The target was the ribosomal processing cysteine protease Prp from Bacillales.

Target sequence: MVTVTVKRNERNGIEEITISGHAHAGKHGSDIVCAAVSAVSLGTINSADLLLGSNPNVQFAEREGGYIHWKVGDCPDPLISEKQQLLAESLVISLFMIAETNGKYVSIQDPKWQGGV

Starting minibinder sequence: GPGAVARFVADIERRLDAAKDGEYEEIVLDLAPPLLAIEKAKEGMAERLAPYEPVAERLIARAAASPDPDDQTGFYELNFVFNNLKRRIARAQ

The two are predicted to dock like this:
């Protein structure tokens, strides 16, 4: 099971995204769902660094499963902070899309999510 | 020490020489922690990275070329760690 945890502040901004575990969609050591999650999450975090100068705090490559911990936004410039939030929200939405078709393998925990319409 | 790093790198190189598709992610799991430790240290990052750089580049290329999904996961992880560290070194200069 891949577990995604989204921590939000009092204004519903994303502060942290944590992604951990294994999907086990195939035999041991072969997992296309983990590859998809890694591609979208690390791609987004890299985009935040290259486009906005974010300094990502990422921890991963654990033997018991993947681990990504992204602290979103600590920039005093409100324009940069808004763009960081857009990228983080885009990642959460992409992860929801993966979970929608892979619900046995991906769980998203976003208790302050006010998504949908 | 320096001798321990050289022995570690030689071991990674030997494993990479023998590896096939589906085997690169396991090597990534051993190589990524020392690279992450360099980033956390903040001082002397370029000098500390240098002994790992050739084998990290080889492993990234092999994992990127592999059709195995676990090797693709290893590619995304190691490529991110390695390039992030290189960018931080460049910004510190």
């Amino acid at each position: 099971m891949v577990t995604v945890t989204v921590k939000r502040n009092e204004r519903n901004g994303i502060e942290e995204i944590t992604i951990s575990g294994h999907a086990h969609a195939g035999k041991h050591g072969s997992d296309i769902v983990c590859a998809a999650v890694s591609a979208v999450s690390l791609g987004t975090i890299n985009s935040a660094d290259l486009l906005l100068g974010s300094n990502p705090n990422v921890q991963f490559a654990e033997r018991e499963g993947g681990y990504i911990h992204w602290k979103v936004g600590d920039c005093p410039d409100p324009l940069i902070s808004e763009k960081q939030q857009l990228l983080a929200e885009s990642l959460v939405i992409s992860l929801f899309m993966i979970a929608e078709t892979n619900g046995k393998y991906v769980s998203i925990q976003d208790p302050k999510w006010q998504g949908g319409v | 020490g320096p001798g321990a790093v050289a022995r570690f790198v030689a071991d990674i190189e030997r494993r990479l020489d023998a590896a096939k598709d589906g085997e690169y992610e396991e090597i990534v799991l051993d190589l990524a922690p020392p690279l992450l430790a360099i980033e956390k240290a903040k001082e002397g990052m370029a000098e500390r990275l240098a002994p790992y750089e050739p084998v990290a580049e080889r492993l990234i290329a092999r994992a990127a070329a592999s059709p195995d999904p676990d090797d693709q996961t290893g590619f995304y992880e190691l490529n991110f760690v390695f390039n992030n560290l290189k960018r931080r070194i460049a910004r510190a200069q």

Nothing was measured experimentally; all structures and binding effects are computational predictions.

Round 1 tested R87M in helix 4 of the binder, where Arg87 hydrogen-bonded to target Asn46, formed a salt bridge with Asp49 and rested against Leu50. The variant was expected to bind far less avidly than the starting design, which remained the working design. No reliable pose was obtained. Methionine retains a long aliphatic chain but has neither charge nor hydrogen-bond donors, so the polar contacts were probably the critical loss.

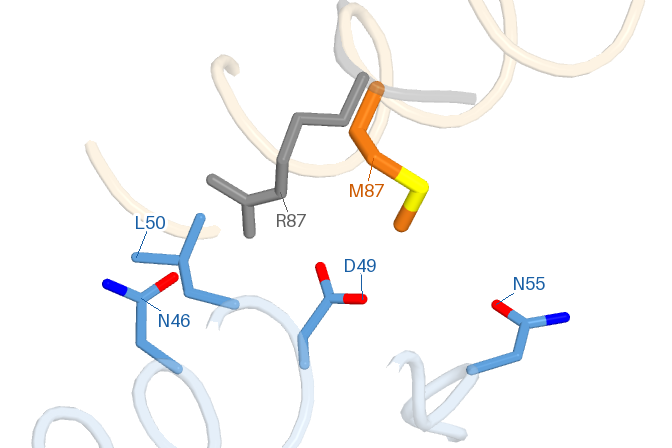
R87M laid onto the earlier pose near target Asn46, Asp49 and Leu50, with the old side chain gray, the new one orange and target residues blue. Only one of the repeated predictions is pictured each time, with dashes for its possible hydrogen bonds; some don't hold up in repeat predictions, and the text doesn't count them.

Round 2 introduced Y76H in helix 4, replacing a tyrosine that lay against target Ser38 and Ala39. In predicted binding, the substitution stood far below the working design, and it was discarded. The variant could not be placed on the target with confidence. The smaller, more polar imidazole may have covered these small target residues poorly.

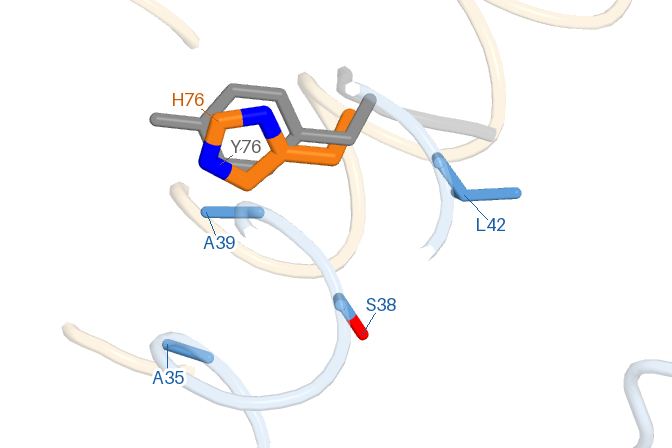
Y76H with target Ala35, Ser38, Ala39 and Leu42.

Round 3 made D70S near the start of helix 4, where Asp70 only grazed target Asp31. Relative to the working design, the variant was predicted to bind better, and D70S was carried forward. Ser70 made similarly marginal contact, so the gain may have come from removing a negative charge near the target carboxylate.

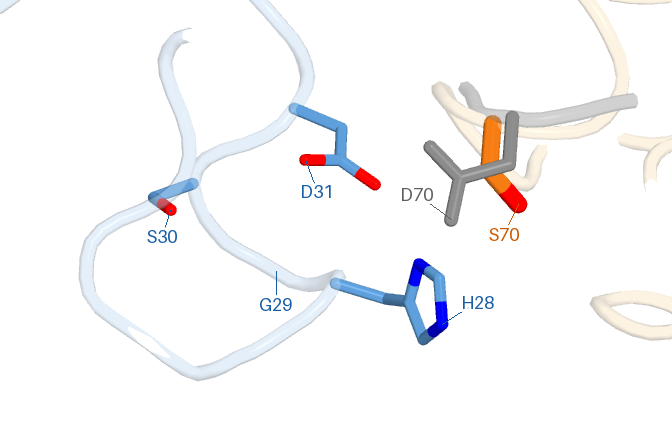
D70S with target His28, Gly29, Ser30 and Asp31.

Round 4 examined R91N in helix 4, where Arg91 formed a salt bridge with target Asp49. This binder underperformed the working design in computed binding and was set aside. Asn91 made no persistent target contact, presumably because the short, neutral amide could replace neither the reach nor the charge of arginine.

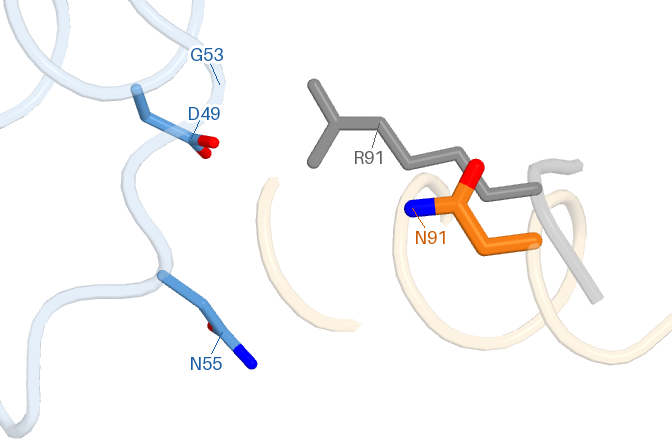
R91N with target Asp49, Gly53 and Asn55.

Round 5 tested E77L at a helix 4 glutamate that rested on target Phe60. With leucine in place, the binder was predicted to hold the target far more loosely than the working design did, so Glu77 stayed. No dependable pose emerged, leaving the cause uncertain. Leucine ordinarily suits an aromatic neighbor, which suggested that glutamate had a polar role beyond this packing.

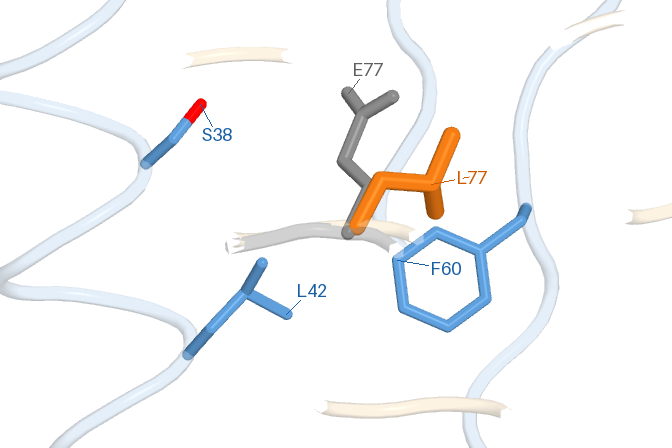
E77L laid onto the earlier pose, with target Ser38, Leu42 and Phe60.

Round 6 introduced R88K in helix 4, where Arg88 leaned against target Asn55. The variant was expected to bind more avidly than the working design, and R88K was retained alongside D70S. Lys88 only brushed target Asn55 and Pro56. The positive charge was conserved, and these light contacts did not explain the gain.

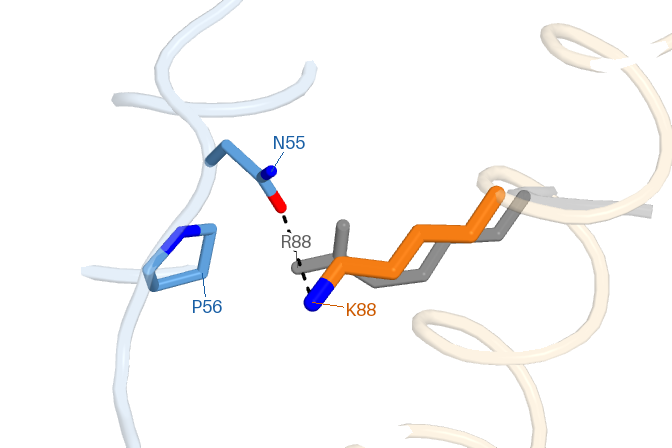
R88K with target Asn55 and Pro56.

Round 7 made E26Q in helix 2, where Glu26 engaged target Arg63 through a salt bridge and a backbone hydrogen bond. Its predicted binding ranked below that of the working design, and it was not kept. Gln26 had no lasting target contact. Since glutamine is close to glutamate in size, the lost charge was the likely cause.

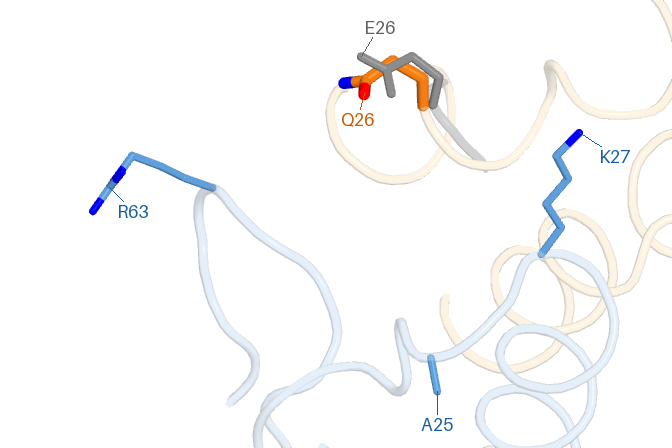
E26Q with target Ala25, Lys27 and Arg63.

Round 8 tested Y76F, removing the hydroxyl from the ring that covered target Ser38 and Ala39. Relative to the working design, modelled binding was about the same, and tyrosine remained. Phe76 contacted the same residues, suggesting that the ring mattered more than its hydroxyl.

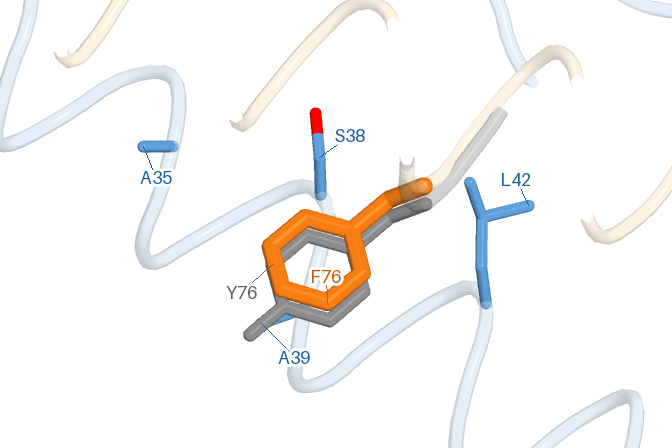
Y76F with target Ala35, Ser38, Ala39 and Leu42.

Round 9 examined E25V in helix 2, where Glu25 made glancing contact with target Ala23 and His24. The binder was predicted to underperform the working design and was dropped. Val25 only skimmed target His24. A short, β-branched side chain may have offered this loop little while being less favorable in the binder's helix.

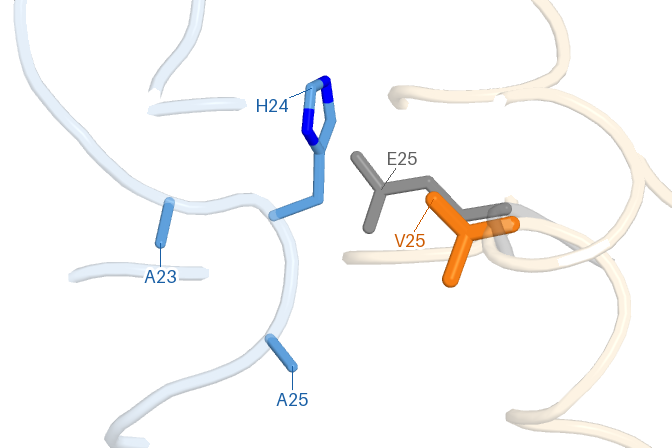
E25V with target Ala23, His24 and Ala25.

Round 10 introduced A32R in helix 2, where Ala32 scarcely reached target Ala61. With arginine in place, computed binding was tighter than for the working design, and A32R was carried forward. Arg32 lay against target Phe60 and hydrogen-bonded to the backbone of Ala61 and Glu64. Elsewhere, binder Glu77 gained a hydrogen bond to the backbone of target Gly66, while binder Glu26 lost its salt bridge and hydrogen bond to target Arg63. Arginine's combination of a long nonpolar stem and a hydrogen-bonding tip apparently outweighed those losses.

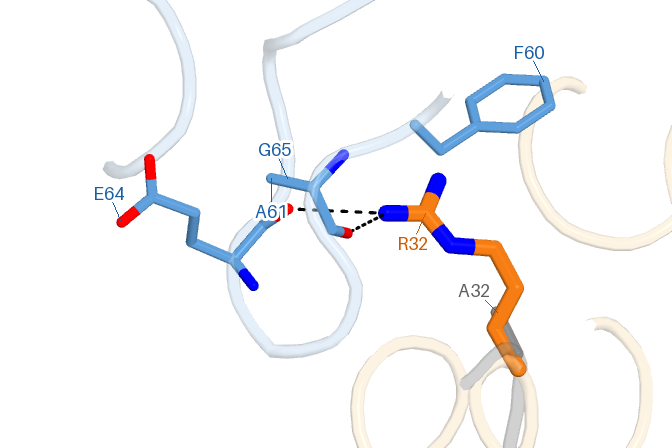
A32R with target Phe60, Ala61, Glu64 and Gly65.

Round 11 tested P69Y at the start of helix 4, where Pro69 nestled against target Asp31 and Ile32. The variant was expected to bind far less avidly than the working design and was rejected. Tyr69 made no stable target contact. Its bulky ring probably could not fit where the compact proline had sat, and the start of the helix may also have been disturbed.

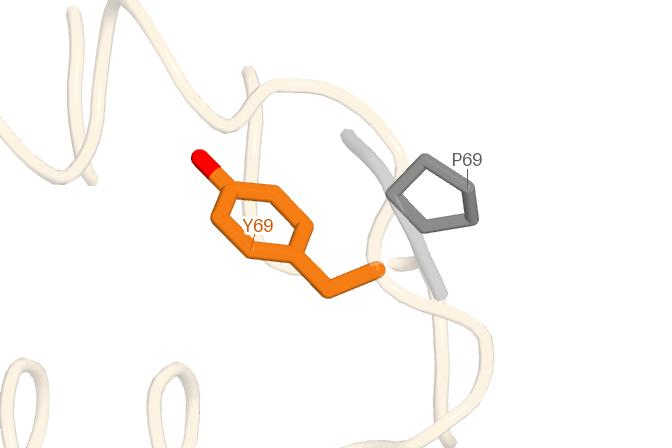
P69Y with the old binder laid onto the new pose and no target residue close enough to be drawn.

Round 12 made E25I, replacing a glutamate that by then had no consistent target contact. The substitution stood below the working design in predicted binding and was not retained. Ile25 touched target Ala25, binder Thr73 gained contact with target Ala23, and binder Glu77 exchanged its hydrogen bond to target Gly66 for one to His22. Binder Arg32 lost its bond to the backbone of target Ala61. The new packing may not have repaid the lost backbone bonds, and β-branching may again have been unfavorable in the helix.

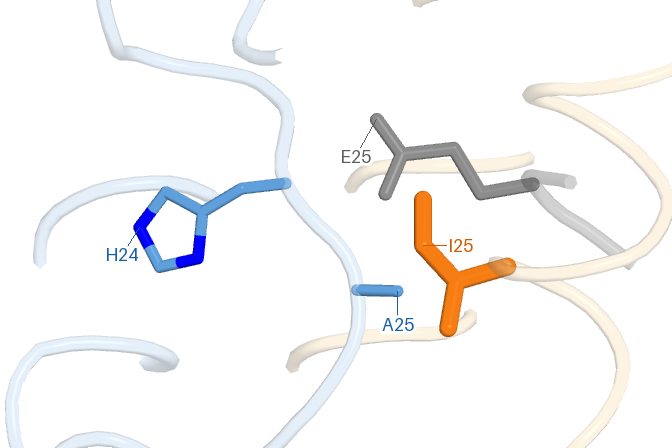
E25I with target His24 and Ala25.

Round 13 examined Y76W, enlarging the aromatic side chain over target Ser38 and Ala39. Relative to the working design, the variant was predicted to bind about equally well, and Tyr76 was kept. Trp76 preserved those contacts and also reached target Leu42. Taken with the histidine and phenylalanine variants, this suggested that a largely hydrophobic ring was needed but extra area added little.

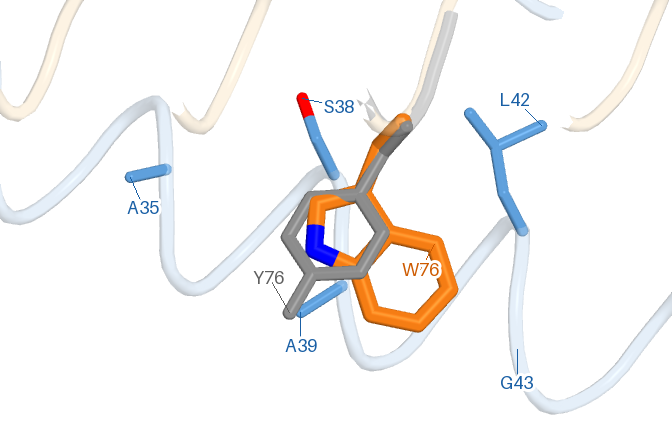
Y76W with target Ala35, Ser38, Ala39, Leu42 and Gly43.

Round 14 introduced L29Y in helix 2, where Leu29 lightly touched target Glu62, Glu64 and Gly65. The binder roughly matched the working design in computed binding, so leucine stayed. Tyr29 settled against target Glu64 and Gly65, but binder Glu77 lost its hydrogen bond to the backbone of target Gly66. The two effects may have cancelled.

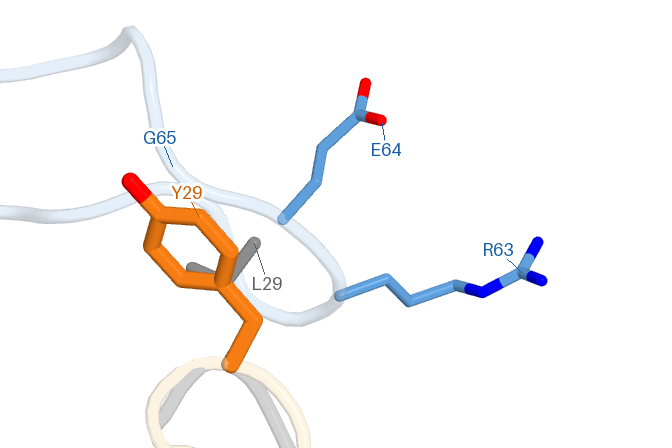
L29Y with target Arg63, Glu64 and Gly65.

Round 15 tested R87V at the arginine that engaged target Asn46, Asp49 and Leu50. With valine in place, predicted binding was far looser than for the working design, and Arg87 was retained. As with methionine, no trustworthy pose was found. The similar results for long and short hydrophobic side chains pointed to a need for arginine's charged, hydrogen-bonding group.

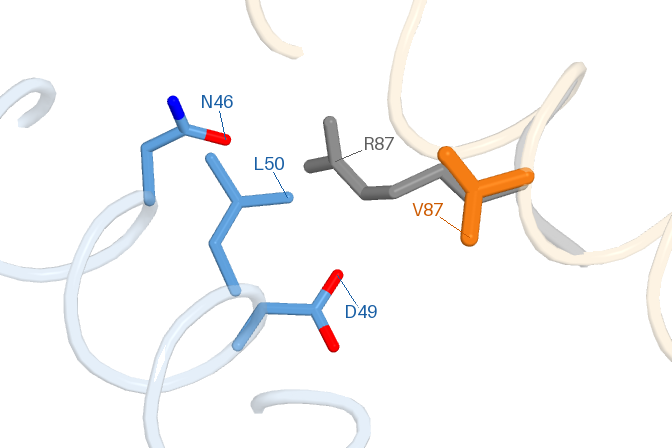
R87V laid onto the earlier pose, with target Asn46, Asp49 and Leu50.

Round 16 made E25R, reversing the charge of a helix 2 residue that still lacked a regular target contact. The variant was expected to bind more avidly than the working design, and E25R was adopted. Arg25 hydrogen-bonded to the backbone of target Ala23. Unlike glutamate, valine or isoleucine, arginine can donate a side-chain hydrogen bond at long reach, which probably accounted for the gain.

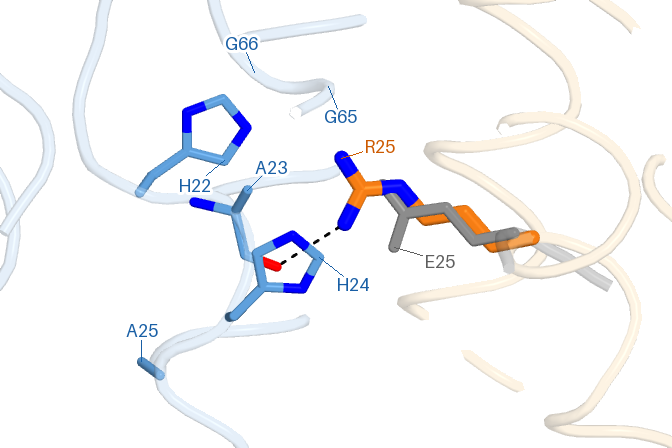
E25R with target His22, Ala23, His24, Ala25, Gly65 and Gly66.

The best design overall combined E25R, A32R, D70S and R88K. It was predicted to bind far better than the starting design, and its interface was modelled with confidence.

Final sequence: GPGAVARFVADIERRLDAAKDGEYREIVLDLRPPLLAIEKAKEGMAERLAPYEPVAERLIARAAASPDPSDQTGFYELNFVFNNLKRKIARAQ

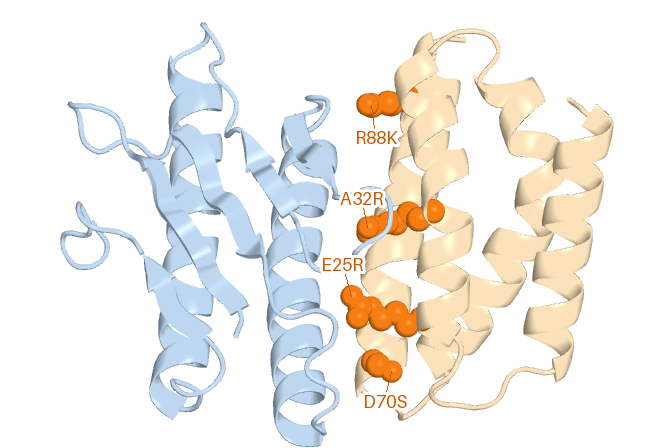
The whole final complex, with the target pale blue, the binder pale orange and the side chains introduced by E25R, A32R, D70S and R88K as orange spheres.

Overall, the predictions favored a binder anchored by helix 4, with arginine at position 87 facing target Asn46 and Asp49 and another at 91 sharing Asp49. They favored a compact proline at 69, glutamate at 77, and a hydrophobic aromatic ring at 76, where tyrosine, phenylalanine and tryptophan served about equally. Binder Phe80 lay among target Leu42, Ile45, Asn46, Val58 and Phe60, and binder Val81 also touched Phe60, although neither was varied. At the periphery, neutral serine was preferred to aspartate at 70, near target Asp31, and lysine to arginine at 88.

On helix 2, the predictions favored arginines at 25 and 32, long enough to hydrogen-bond to the backbone of the target's loops. Glutamate was preferred at 26 while it paired with target Arg63, although in the final design that salt bridge came only from binder Asp30. The choices to avoid, by predicted binding, were hydrophobic replacements at 87 and 77, histidine at 76, a bulky ring at 69, a short neutral residue at 91 and β-branched hydrophobic residues at 25. Added packing at 25, 29 or 76 brought no predicted gain.